# Designing a minibinder against Tim10

The target was mitochondrial import inner membrane translocase subunit Tim10.

Target sequence: MALPQISTADQAKLQLMQEMEIEMMSDLYNRMTNACHKKCIPPRYSESELGKGEMVCIDRCVAKYLDIHEKIGKKLTAMSMQDEELMKKMSS

Starting binder: SRLRRIFGPFAEFLVELAEFVRENPDPEEIREVRRRIRRMIRAAVEEEGEEVDDDVEDVLEFFLDWVDRPLN

Modelled complex:
Amino acid sequence: MALPQISTADQAKLQLMQEMEIEMMSDLYNRMTNACHKKCIPPRYSESELGKGEMVCIDRCVAKYLDIHEKIGKKLTAMSMQDEELMKKMSS
Amino acid sequence: SRLRRIFGPFAEFLVELAEFVRENPDPEEIREVRRRIRRMIRAAVEEEGEEVDDDVEDVLEFFLDWVDRPLN
């Protein structure tokens, strides 16, 4: 891709895409943190630091959460590329 | 990063959807496009069913929420 040949309108679109990526990553991390905290940390946790068991649970939860969202994201990209009618309709 | 590679194409797709909505097509066409995208998301999650397991609602909500955002 030759970024130096991008028009002003294309530069604005690229910047919007990059900003949306950052917002999506931030949103996903917030959702992941909330979900894994609820799953792994007891509601009445009295310790100031996480125990070994809680850390292992969170590590496993985070890994699975990211893997699942990655798999779905890749699948959606592939499916959208195959839907020529949808892509054509949105481009017009 | 890994997440950027995954969400880059989806972010581009969302920008295209937002432009489609902003350019004021027939409301019926907007509803049809959104319906088709939501069907894709649900189909993708359903196809990964066993691996999604307990996270099915979170995954579904994440992608559906982002699809609905360009209309706000």

All structures and binding outcomes here were predicted by computation, not measured.

## Helix 3 near target Asp27

By the model's reckoning, the I6R/F7Y/G8H/F62K variant bound much more weakly than the starting design, which remained the baseline. Binder Phe62 had rested against target Asp27, Leu28, Arg31 and His69. Lysine kept only the last two, and binder Tyr7 also lost target Leu28. New hydrogen bonds and a salt bridge apparently could not replace this packing.

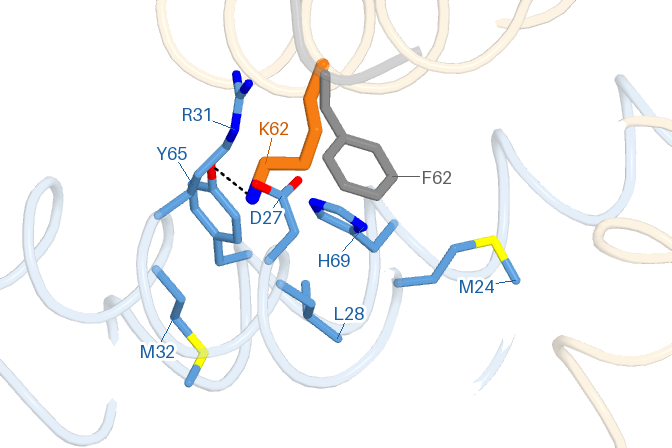
F62K near target Leu28, Arg31 and His69, with the old side chain gray, the new one orange and target residues blue. The close-ups each come from a single predicted structure, whose polar contacts are dashed; only those that persist from model to model count as bonds in the text.

The A18I/W66M variant was a stronger predicted binder and became the baseline. Binder Ile18 reached target Leu16, where alanine had made no lasting contact. Binder Met66 gave up tryptophan's hydrogen bond to target Asp27 but still lay against that residue and Met24. Added nonpolar contact or a more flexible fit may have helped, but neither edit was tested alone.

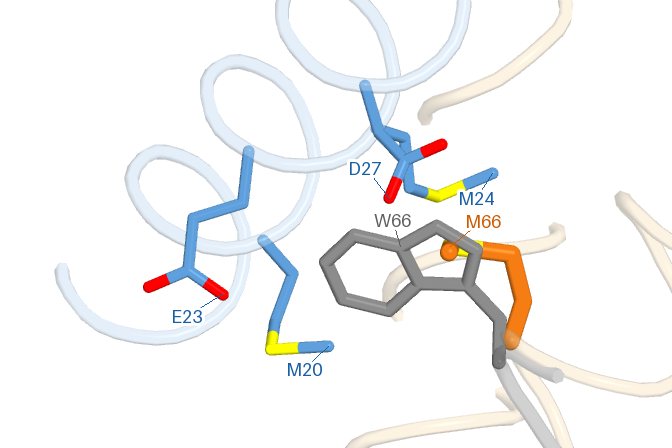
W66M beside target Met20, Glu23, Met24 and Asp27.

## Helix 2 near target Lys75

With E12R/F13M/A44K/D65L, predicted binding came out far weaker than for the baseline. No reliable complex emerged, leaving only the old contacts as clues. A44K put a positive charge where alanine had touched target Lys75, and D65L removed the acidic partner of target Arg31.

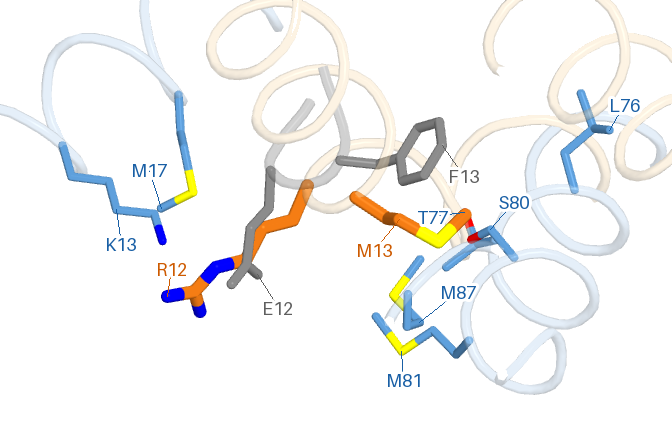
F13M and E12R laid onto the baseline pose, near target Met17, Ser80 and Met87.

According to the structural model, V45M/E48D decreased binding. Binder position 45 traded target Ile72 for Lys75, and the binder shifted. Its Glu48 had lain against target Ile72 and paired with Lys71 and Lys75, whereas aspartate kept only the Lys75 bridge, probably for lack of reach.

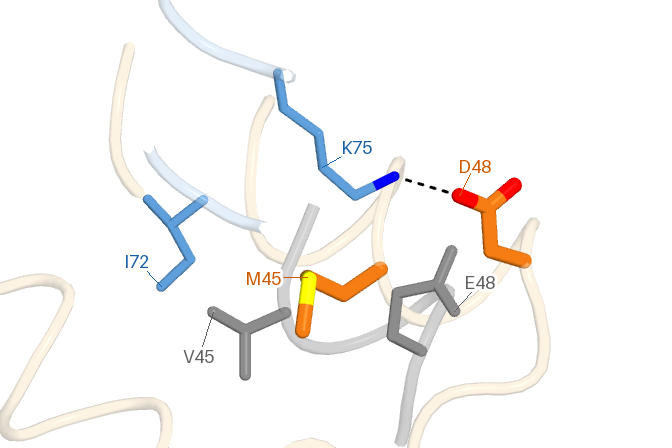
E48D and V45M near target Ile72 and Lys75, with the old binder laid onto the new pose.

## The aromatic residues of helices 1 and 3

The model rated L3M/F62I a much weaker binder than the baseline. Binder position 3 moved from target Leu66 to Met25, while binder Ile62 retained target Asp27, Leu28 and Arg31 but lost His69. Together with F62K, this suggested that the site suited a broad aromatic ring, although other edits accompanied both substitutions.

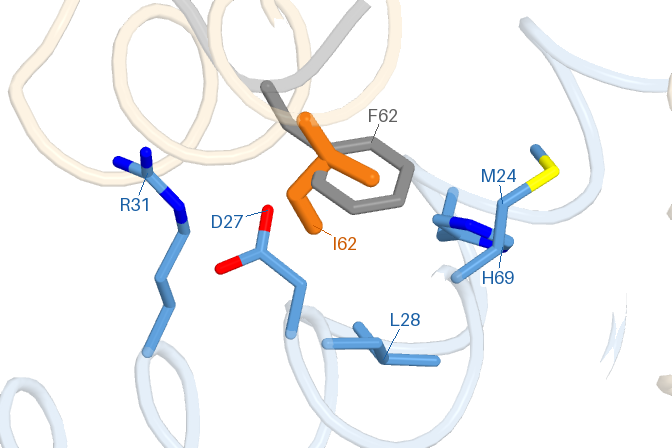
F62I among target Asp27, Leu28, Arg31 and His69.

The E32K/R36K/F63R/R69A variant was predicted to bind far more weakly, and could not be placed with confidence. Binder Phe63 had nestled against target His69, Ile72, Gly73 and Leu76, a largely nonpolar patch where burying arginine would probably be costly. E32K also reversed a charge that had paired with target Lys89.

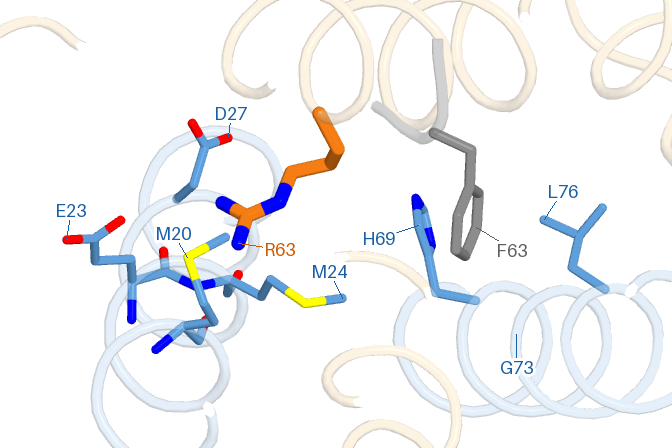
F63R laid onto the baseline pose, near target His69, Gly73 and Leu76.

With R2S/P9N/E32D/F63L, computed binding fell far below the baseline. Binder Leu63 only grazed target Leu76, suggesting that leucine could not fill the ring's space. Binder Ser2 lost arginine's bridges to target Asp67 and Glu70, and the shortened Asp32 no longer held target Lys89. Binder Asn9 gained a backbone hydrogen bond to target Thr77, evidently too little compensation.

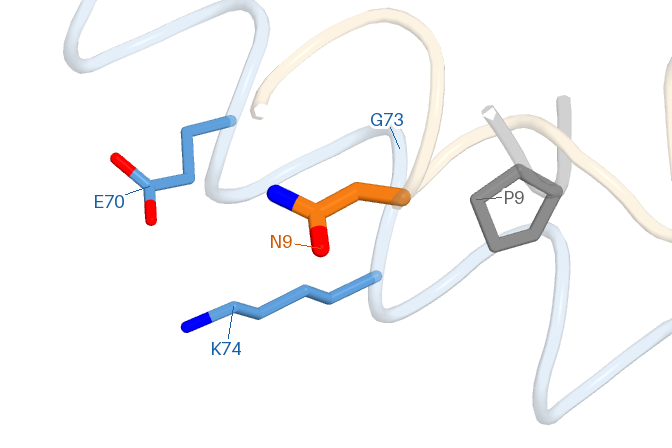
P9N near target Glu70, Gly73 and Lys74, with the old binder laid onto the new pose.

In the model, L3Q/F10M/A11R/D54P sharply decreased binding. Binder Arg11 gained a salt bridge to target Glu21, but binder Met10 lost phenylalanine's contact with target Met24. D54P removed bridges to target Lys39 and Lys64 and may also have constrained the binder's loop.

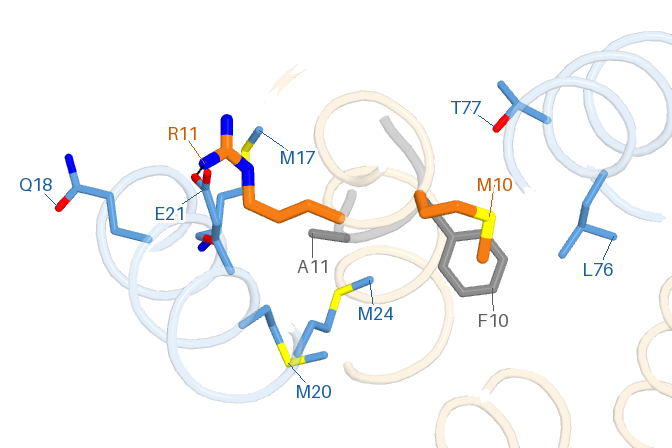
A11R and F10M near target Met17, Glu21, Met24 and Leu76.

## The target surface from Lys64 to Ile72

By the model's estimate, R2Y/I6E/A44E/V59M bound far more weakly than the baseline, with no dependable pose. R2Y removed the charge paired with target Asp67 and Glu70, while I6E introduced an acid beside that same Glu70. Methionine may also have crowded the place binder Val59 occupied against target His69 and Ile72.

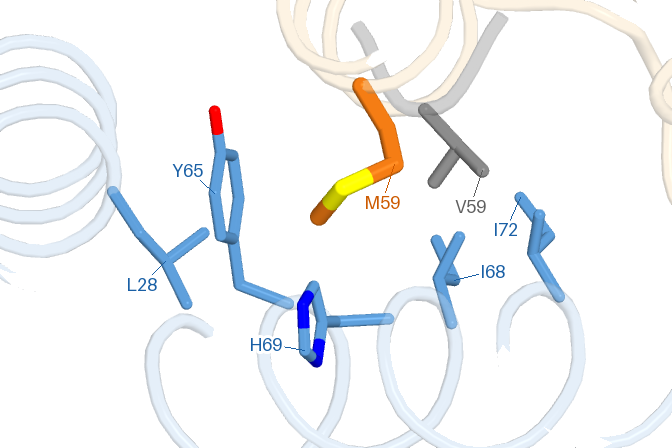
V59M among target Tyr65, Ile68, His69 and Ile72.

The E16K/V45N/V52A/D55Y variant was a much weaker binder in the prediction. Binder Val45 and Val52 had covered target Ile72 and Ile68, respectively, and polar asparagine and small alanine largely abandoned those contacts. Binder Tyr55 spread over target Lys64, Tyr65 and Ile68, but exchanged a salt bridge to Lys39 for a hydrogen bond.

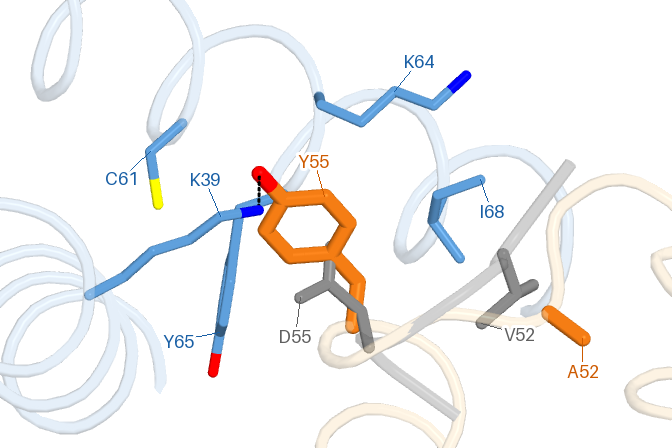
D55Y and V52A near target Lys39, Lys64, Tyr65 and Ile68.

With E12I/E23Q/I37V/E51L, modelled binding came out about equal to the baseline, which was retained. Binder positions 12 and 37 still touched target Met17 and Leu86, respectively, and position 23 stayed peripheral. Binder Leu51 lost a salt bridge to target Lys71 but added packing against Ile68, possibly an even trade.

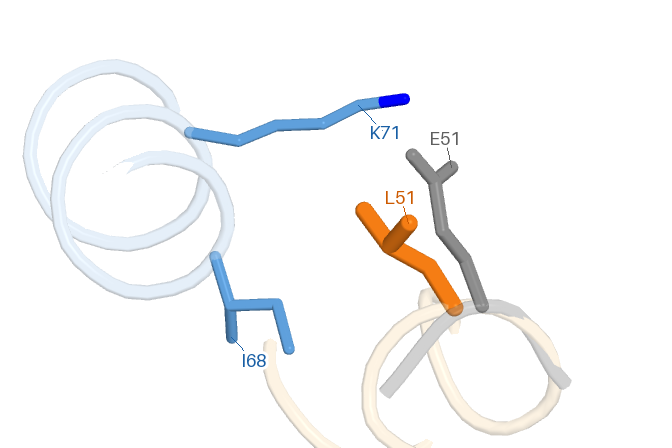
E51L beside target Ile68 and Lys71.

According to the model, F13M/R36V/D54F/D58R greatly reduced binding, and the pose was uncertain. The edits removed the charges linking binder Arg36 to target Asp83 and Glu85, and binder Asp54 to target Lys39 and Lys64. As in the earlier F13M variant, losing the ring against target Leu86 and Met90 may have contributed.

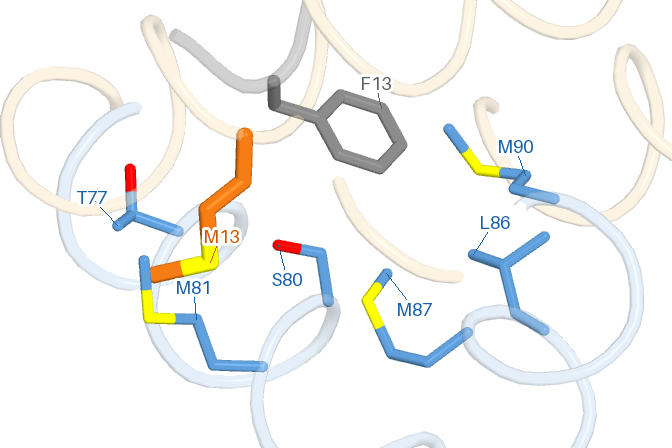
F13M laid onto the baseline pose, near target Ser80, Leu86, Met87 and Met90.

The model judged P9I/I37Y/D58M/R69Y a far weaker binder than the baseline and found no convincing placement. Binder Asp58 had hydrogen-bonded to target Tyr65, and binder Arg69 had paired with target Asp27. Losing these polar partners, or forcing a bulky Tyr37 from the binder against target Leu86, could have been responsible.

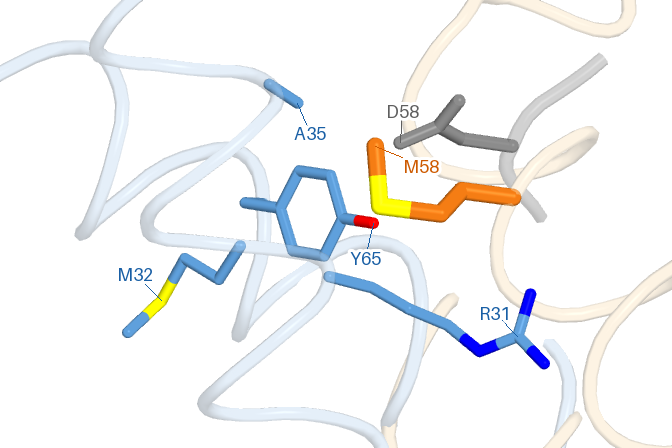
D58M laid onto the baseline pose, near target Arg31, Met32, Ala35 and Tyr65.

## Helix 2 and its neighbors

The E12M/M40H variant was predicted to bind much more weakly. Binder Met40 had touched target Met79, Ser80 and Asp83, but histidine kept only Met79. The binder shifted, and its position 12 left target Met17. Since isoleucine had been tolerated at position 12, the polar ring at position 40 seemed the likelier cause, though it was not isolated.

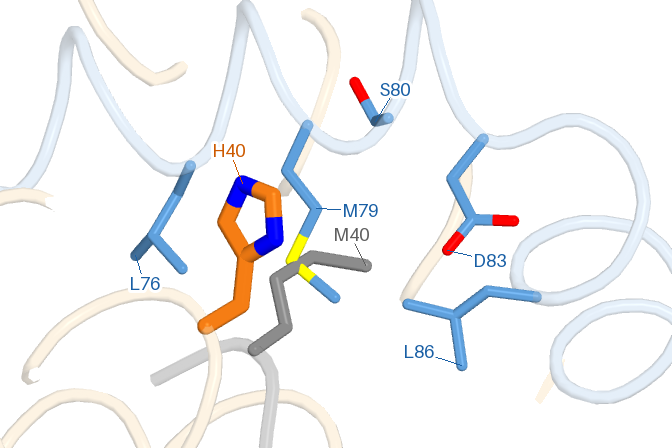
M40H near target Leu76, Met79, Ser80 and Asp83.

With E19H/D53Q, computed binding was about level with the baseline, and the edits were not kept. Binder position 19 only brushed the target before and after. Binder Gln53 lost aspartate's bridge to target Lys64, suggesting that this loop contact was dispensable.

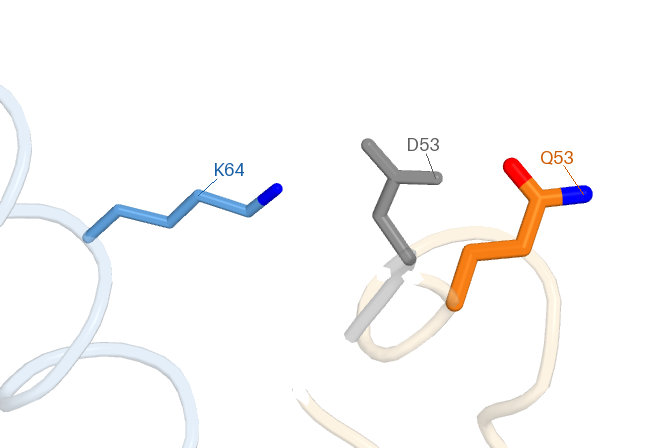
D53Q beside target Lys64.

According to the structural model, I6L/M40I/I41L/E50P increased binding, and this variant became the baseline. Binder Ile40 kept target Met79 and Asp83 while exchanging Ser80 for Leu76, plausibly a better nonpolar match. Binder Leu41 and Leu6 preserved contacts with target Leu76 and Glu70, respectively, and position 50 still had no stable partner. The gain belonged to the four edits together.

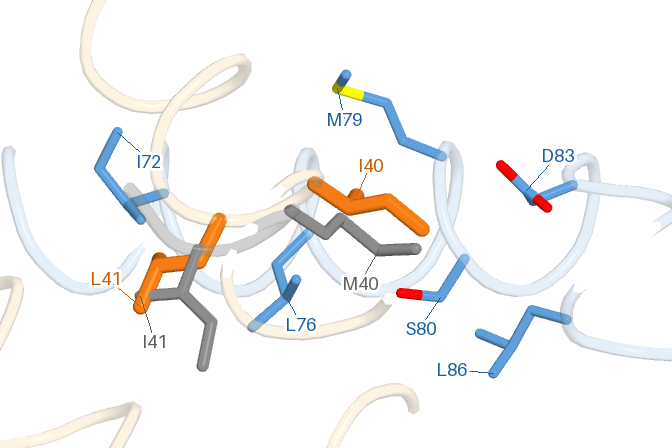
M40I and I41L near target Leu76, Met79 and Asp83.

By the model's reckoning, E12F/L17Q/F20A/R36M bound far more weakly than the new baseline, with no trustworthy pose. Binder Leu17 and Phe20 had both lain against target Met90, which glutamine and alanine would probably cover poorly. R36M also removed the charge paired with target Asp83 and Glu85.

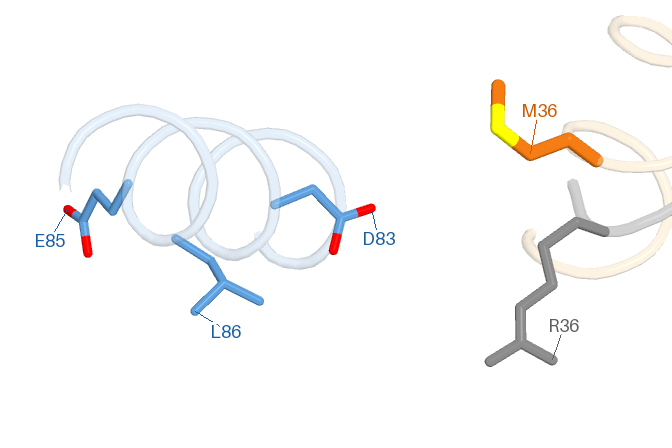
R36M near target Asp83, Glu85 and Leu86.

## The whole interface

The best design combined A18I/W66M with I6L/M40I/I41L/E50P. It was predicted to bind more strongly than the starting binder, through a confidently modelled interface.

Final binder: SRLRRLFGPFAEFLVELIEFVRENPDPEEIREVRRRIRRILRAAVEEEGPEVDDDVEDVLEFFLDMVDRPLN

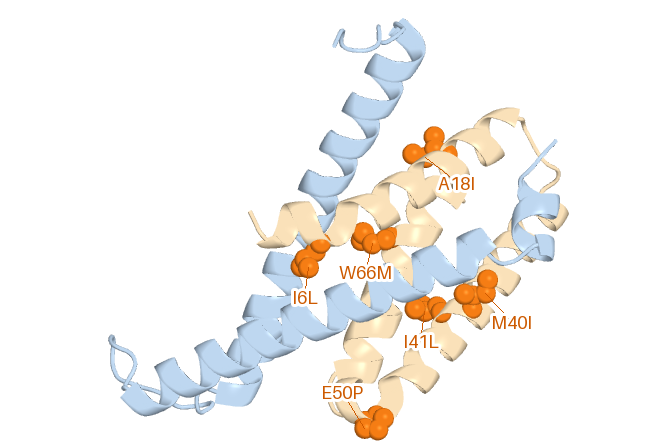
The final complex, with the target pale blue, the binder pale orange and the side chains changed from the start as orange spheres.

The predictions favored a broad nonpolar face bordered by complementary charges, although grouped edits left each position's role an inference. Binder phenylalanines 7, 10, 62 and 63 covered the target surface formed by Met24, Leu28, His69, Ile72 and Leu76, while binder Phe13, Leu17 and Phe20 gathered around target Met90. Aliphatic side chains suited binder positions 18, 40 and 41, methionine suited 66, and valines at 45, 52 and 59 fitted around target Ile72.

At the border, the favored designs kept binder Arg2 and Arg36 opposite target acids, and binder Glu32, Glu48, Asp55 and Asp65 opposite target bases. Binder positions 19, 23, 51 and 53 appeared more forgiving. The predictions argued against replacing the central aromatic rings, putting polar or charged groups on nonpolar patches, and shortening or reversing the charged side chains that reached target Lys71, Lys75 and Lys89.